# Editing a minibinder against a ubiquinone biosynthesis O-methyltransferase

The surface this binder covers is built from loops, short stretches of helix and a few strand residues, mixing nonpolar side chains with charged ones. It belongs to a ubiquinone biosynthesis O-methyltransferase from the PVC group of bacteria.

Target sequence: MSQNVPQREHFQQAYDGRAPWDIGKPQPVFVEAAEQVTGRLLDVGCGTGENSLFFAARGHPTTGIDFLEHPIAEANRKARERGLPATFMVMDALRLDELGEDFDSAIDCGLFHVFSDPDRARYVDALESVVKPGGRLFLMCFSDLEPPGDGPRRITRDEIHAAFATDWHVESIRQVRFETRRDPQQSPFSEGGPFAWFSVICRTGSSPGGTIADVKG

Starting binder, 67 residues: MSEEQRKEREKILKEMEEIAEEMPEVEEILADMKRNGDDGEEQEEYSREARKLTIELDRLWMILYYI

Computed backbone of the complex, before any changes:
Amino acid sequence: MSQNVPQREHFQQAYDGRAPWDIGKPQPVFVEAAEQVTGRLLDVGCGTGENSLFFAARGHPTTGIDFLEHPIAEANRKARERGLPATFMVMDALRLDELGEDFDSAIDCGLFHVFSDPDRARYVDALESVVKPGGRLFLMCFSDLEPPGDGPRRITRDEIHAAFATDWHVESIRQVRFETRRDPQQSPFSEGGPFAWFSVICRTGSSPGGTIADVKG
Amino acid sequence: MSEEQRKEREKILKEMEEIAEEMPEVEEILADMKRNGDDGEEQEEYSREARKLTIELDRLWMILYYI
Repeated sequence: MSQNVPQREHFQQAYDGRAPWDIGKPQPVFVEAAEQVTGRLLDVGCGTGENSLFFAARGHPTTGIDFLEHPIAEANRKARERGLPATFMVMDALRLDELGEDFDSAIDCGLFHVFSDPDRARYVDALESVVKPGGRLFLMCFSDLEPPGDGPRRITRDEIHAAFATDWHVESIRQVRFETRRDPQQSPFSEGGPFAWFSVICRTGSSPGGTIADVKG
Repeated sequence: MSEEQRKEREKILKEMEEIAEEMPEVEEILADMKRNGDDGEEQEEYSREARKLTIELDRLWMILYYI
């Protein structure tokens, strides 16, 4: 792929110019959930890595993946500067089985909602292949509470339940907002940040380290 | 909004329009492949391109939100 593709250059400038979500900290909802995150962590769609780096600093062995090269380069730069041992790599989330390792926890901040219905099903299968039984996915996606319109696909609670109906158990779905540096006069989204769902989703099957209801689908 | 901010918004919107024009072409190719039962390597490559375009578009939306 050419490094001079206009879309890539535009993304690079935005990330270099301190994109609002890249303010040196994770989204607050992942900080609030930190006590529930265990073991090895996978960050799927990690962007420039702030969520990953937060968990790496807490002592979790952390792998972040993203489809785009420049966010990964920035994430690696930040890991070096902060002295944090997180691994970041360019990868298609539908090919997670190629990682060759399993994870106790996974986070998804803003990736799930990009998929078509068929690709969503493949993504959930890919997550199943790398999240251990009893492991958890912490998922943040755009909500149908955000008015219809341009921008990311809005996701309903029913869609989340349907996507994770087999081999998973949805423990909770909470209404939240993406935290942003925001100017209400400049935002195309709801005041206070876009509405989102934050879901805690466990892979069914007991594990020695987990406590879940073992429900066969 | 400053003139600099306005020009940056216009550049982002134009880039989003280019992606939005490219996306239906890729999706039409994928739809034809599906109708013909083609699910090999070429179909997978177009599927990856569609995912990449969707991710790029969504991230441009988020950038636009903060300008």

All structures and outcomes here come from computation, not measurement. Each step edits the parent, meaning the best binder so far. The first parent has no reliably modelled position on the target.

## Step 1. E56D

Is the effect of E56D on affinity positive, negative, or null?

Prediction: Negative. The edit shortens an acidic side chain in the binder's second helix. Neither version docks convincingly, so contacts cannot explain the drop.

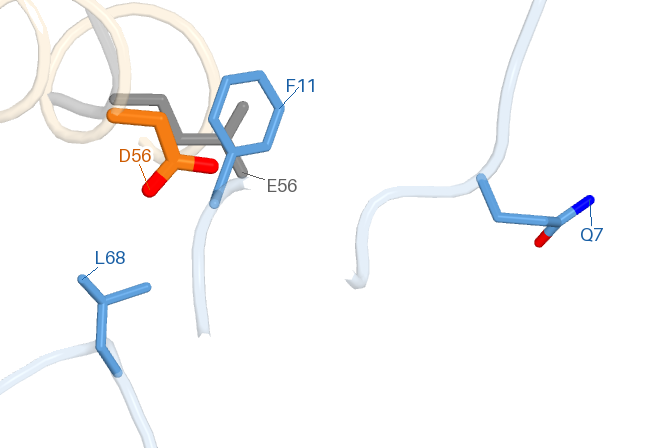
E56D near target Q7, F11 and L68, with the old side chain gray, the new one orange and target residues blue. In every panel, a dashed line is a polar contact in that particular model; the text goes by what most predictions agree on, which may be fewer bonds.

## Step 2. Q5A/R51Q/L64I

How does Q5A/R51Q/L64I fare against the target compared with the parent?

Prediction: It fares worse. The edits trim the first helix, and remove a charge and add β-branching in the second. Placement remains uncertain, and no single edit can be blamed.

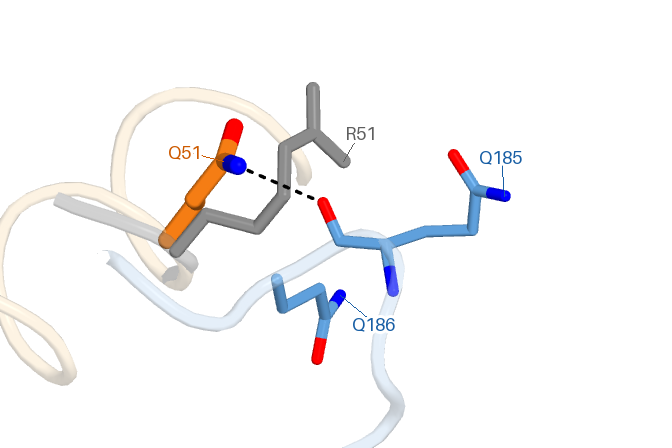
R51Q near target Q185 and Q186, with the old binder laid onto the new pose.

## Step 3. R48W/R51P/Y66F

Could R48W/R51P/Y66F weaken the interaction?

Prediction: Yes, it likely weakens it. Proline may disrupt the second helix, but the edits come together and there is no dependable pose to inspect.

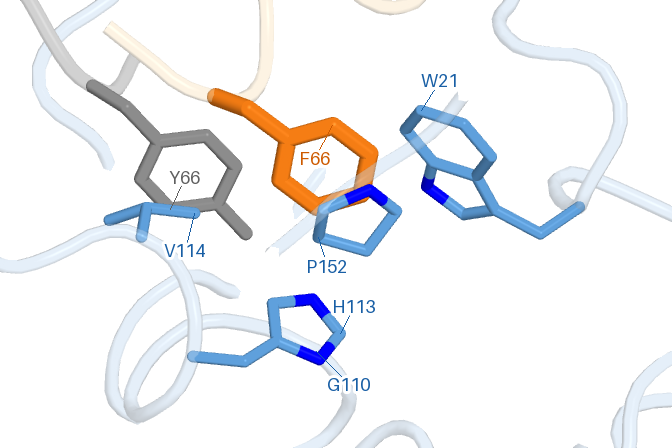
Y66F near target W21, H113 and V114, with the old binder laid onto the new pose.

## Step 4. E15Q

Should the E15Q variant bind worse than the parent?

Prediction: No, about the same. Removing this first-helix charge leaves the docking unresolved, and the parent stays.

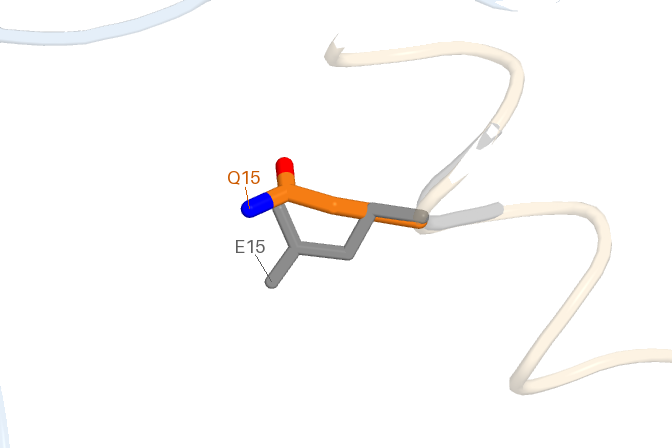
E15Q, with the old binder laid onto the new pose and no target residue close enough to draw.

## Step 5. E18D

What does E18D do to affinity?

Prediction: It leaves it roughly unchanged. The shorter acid in the first helix yields no trustworthy contacts and is not kept.

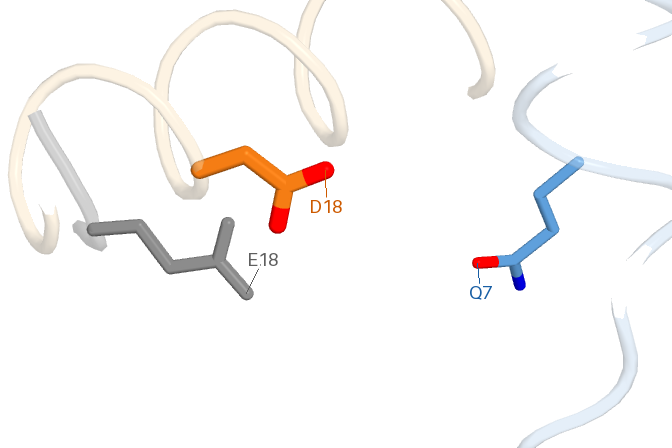
E18D near target Q7.

## Step 6. K52N/R59A/I67K

Does the K52N/R59A/I67K variant lose affinity?

Prediction: Yes, affinity is lost. Two positive charges leave the second helix and one appears at the binder's tail. With no settled pose, the cause is unclear.

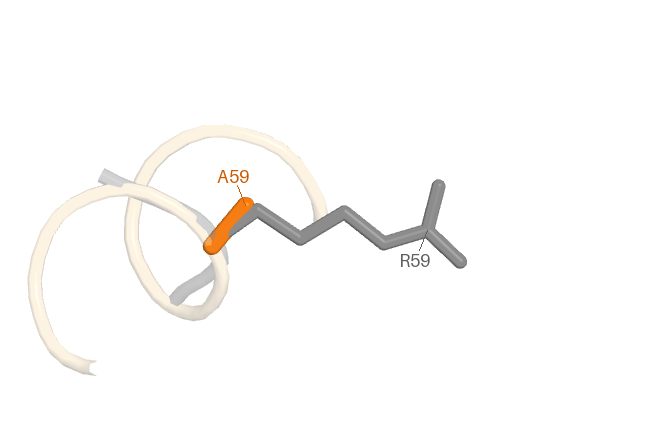
R59A, with the old binder laid onto the new pose and no target residue close enough to draw.

## Step 7. E44K/E49R/R51Q

Is the effect of E44K/E49R/R51Q positive, negative, or null?

Prediction: Negative. The second helix becomes more positively charged, but still finds no clear position, so contacts offer no explanation.

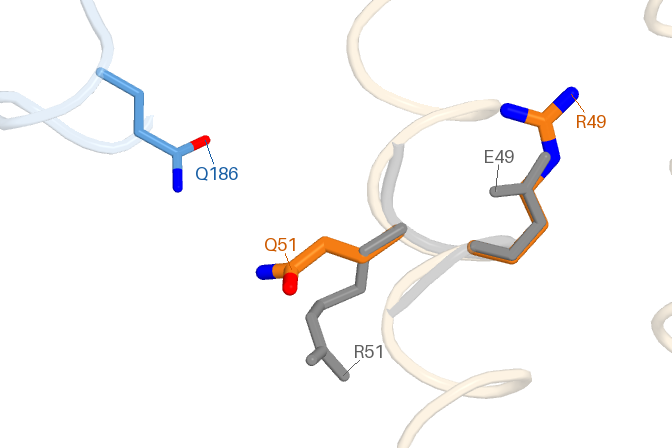
R51Q and E49R near target Q186, with the old binder laid onto the new pose.

## Step 8. Y65L

How does Y65L fare compared with the parent?

Prediction: It fares better. The binder now docks with confidence, and L65, near the end of the second helix, rests against target D150, P188 and F189. Leucine probably fits between these loops more easily than the larger tyrosine. This becomes the parent.

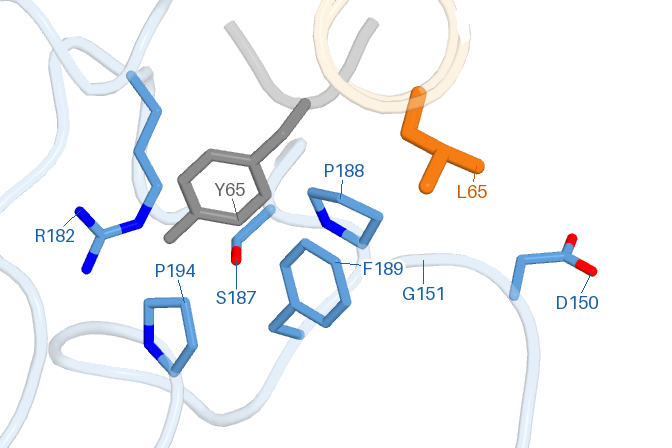
Y65L near target D150, P188 and F189.

## Step 9. E56K

Could E56K weaken the interaction?

Prediction: Unlikely; it should stay similar. Binder E56 touches target L68 and forms a salt bridge with target R8. Lysine instead lies against target F11, the pose shifts, and binder R59 loses F11. The salt bridge therefore seems dispensable. The parent stays.

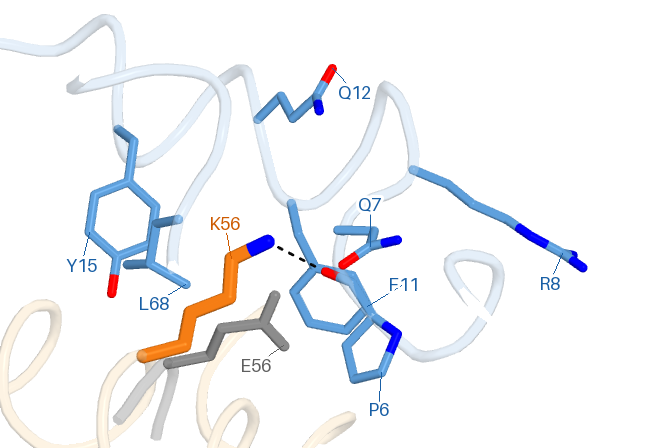
E56K near target R8, F11 and L68.

## Step 10. K14A/E15Q/E25Q

Should K14A/E15Q/E25Q bind worse than the parent?

Prediction: No, about the same. In the first helix, positions 14 and 25 make no lasting target contact before or after, while position 15 trades target H10 for A14. Binder I19 gains target F11 as R59 loses it. These exchanges may cancel, and the edits are dropped.

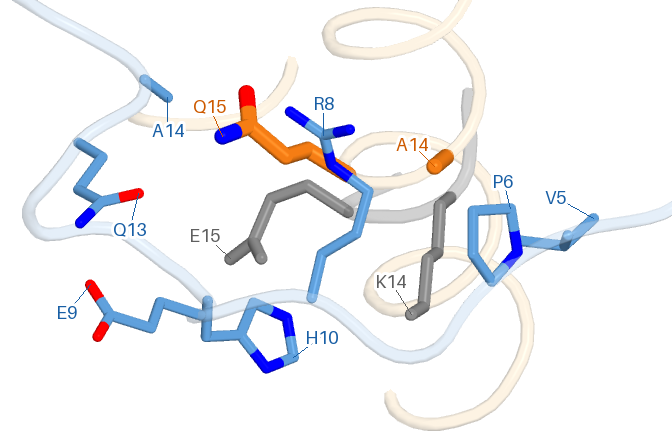
E15Q and K14A near target H10, Q13 and A14.

## Step 11. R59N

What does R59N do to affinity?

Prediction: It lowers it. Binder R59, in the second helix, lies against target F11, W21 and L68 and forms a salt bridge with target D66. With asparagine, the pose becomes unreliable. It may be too small to cover the nonpolar patch while reaching the acid.

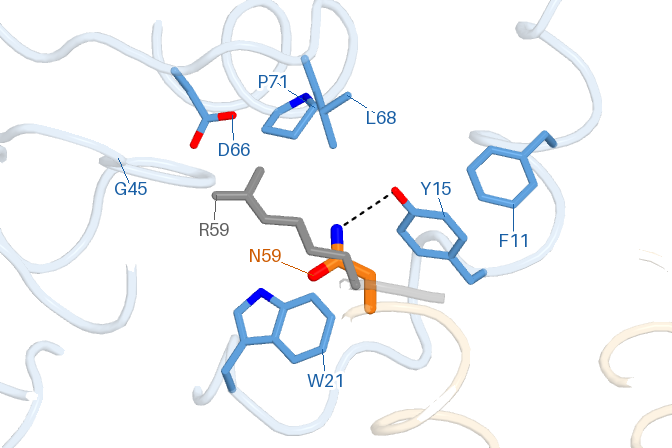
R59N near target F11, W21, D66 and L68.

## Step 12. E15M/I63A/Y66Q

Does the E15M/I63A/Y66Q variant lose affinity?

Prediction: No, it gains a great deal. Binder E15 touches only target H10, whereas M15 spreads across H10, A14 and Y15, plausibly suiting their rings and methyl group. Binder K11 also gains target A14 and Y15, hydrogen-bonding to the A14 backbone.

In the second helix, the smaller A63 keeps target W21 and swaps A19 for P20. Q66 gives up tyrosine's contacts with target P20, R182, P188 and F189, but keeps T180, reaches W21 and hydrogen-bonds to the R181 backbone. Less bulk may let the helix end seat more closely. The edits share the credit, and all three enter the parent.

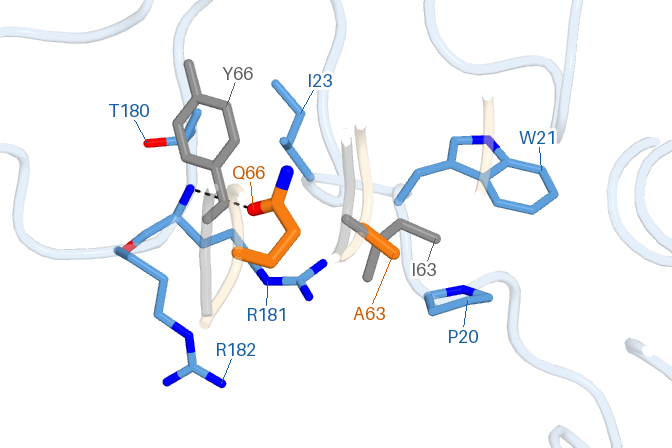
Y66Q and I63A near target P20, W21, T180 and R181, with the old binder laid onto the new pose.

## Step 13. E22R/D58M/M62F

Is the effect of E22R/D58M/M62F positive, negative, or null?

Prediction: Strongly negative. Binder E22 and D58 hydrogen-bond to target H10 and H113, respectively, and both bonds vanish. R22 has no stable partner, while M58 touches target V114 and P152. F62 leaves methionine's partners, target F142 and F178, for P20, W21 and F189.

The pose shifts, and binder K11 and E18 lose contacts with the target's N-terminal region. New packing apparently cannot offset these losses, though no one edit is isolated.

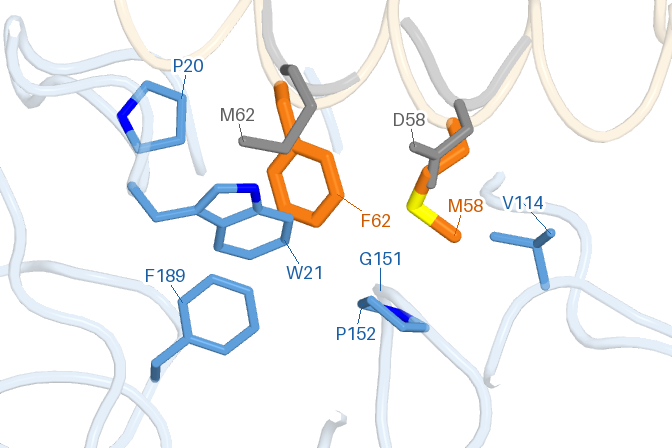
M62F and D58M near target W21, V114, P152 and F189, with the old binder laid onto the new pose.

## Step 14. R59H

How does R59H fare compared with the parent?

Prediction: It fares better. Arginine touches target W21 and L68 and pairs with D66. Histidine keeps L68, trades W21 for F11, and replaces the salt bridge with a hydrogen bond to D66. Elsewhere, binder W61 gains target F189.

The ring may supply both a polar bond and the packing surface that asparagine lacks. The edit is carried forward.

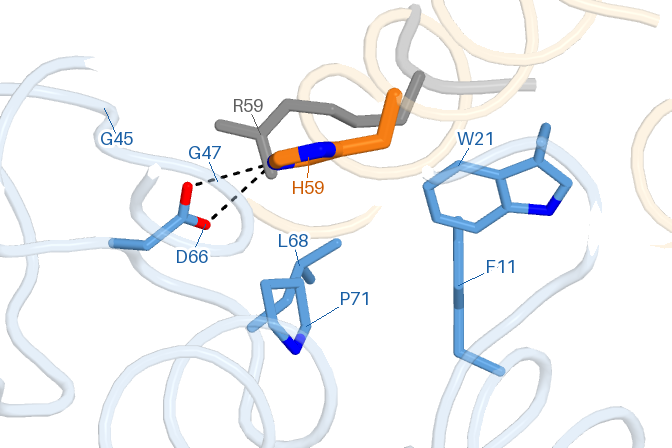
R59H near target F11, W21, D66 and L68.

## Step 15. D58Q

Could D58Q weaken the interaction?

Prediction: Yes, it likely weakens it. Glutamine keeps aspartate's hydrogen bond to target H113 and contact with V114, and adds a bond to the G110 backbone. However, binder M62 loses target F142, and L65 loses a backbone hydrogen bond with target R182. The longer side chain may nudge the helix end out of place. The parent stays.

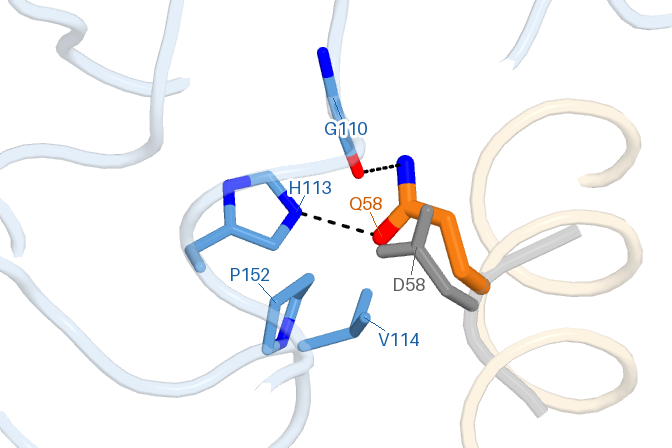
D58Q near target G110, H113 and V114.

## What this target wants

The best design comes from step 14 and carries E15M/R59H/I63A/Y65L/Y66Q. It is predicted to bind far better than the start, with a confidently modelled interface.

Final binder: MSEEQRKEREKILKMMEEIAEEMPEVEEILADMKRNGDDGEEQEEYSREARKLTIELDHLWMALLQI

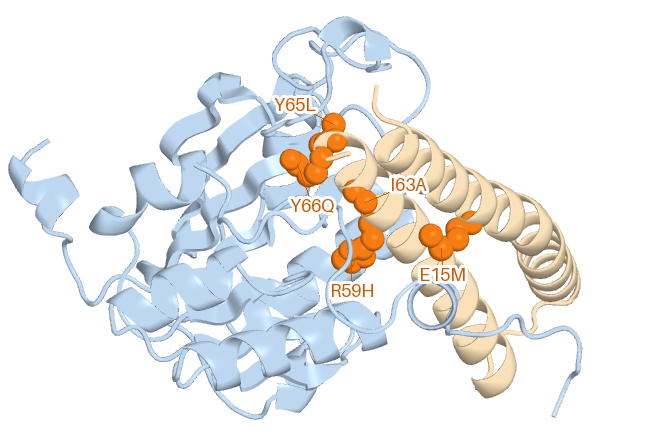
The final complex, with the target pale blue, the binder pale orange and side chains that differ from the start as orange spheres.

The predictions favor an interface carried mainly by the binder's second helix. Two choices there are supported by single edits: leucine at 65, against target T180, F189 and P194, and histidine at 59, packing on target F11 and L68 while bonding to D66. The backbone around binder L65 also hydrogen-bonds to target residues 180–182.

As a group, the predictions favor methionine at 15 against target H10, A14 and Y15, small alanine at 63 beside W21, and glutamine at 66 bonding to the target backbone. They also favor keeping the short acid D58 by target H113 and, less certainly, E22 by H10 and flexible M62 against F142 and F178. Binder E44, R48 and R51 form modelled salt bridges with target R122, D92 and D119, though none is tested alone.

The predictions discourage asparagine at 59, longer neutral side chains at 58 and tyrosine at 65. An added local contact can be a poor trade when contacts farther along the helix are lost.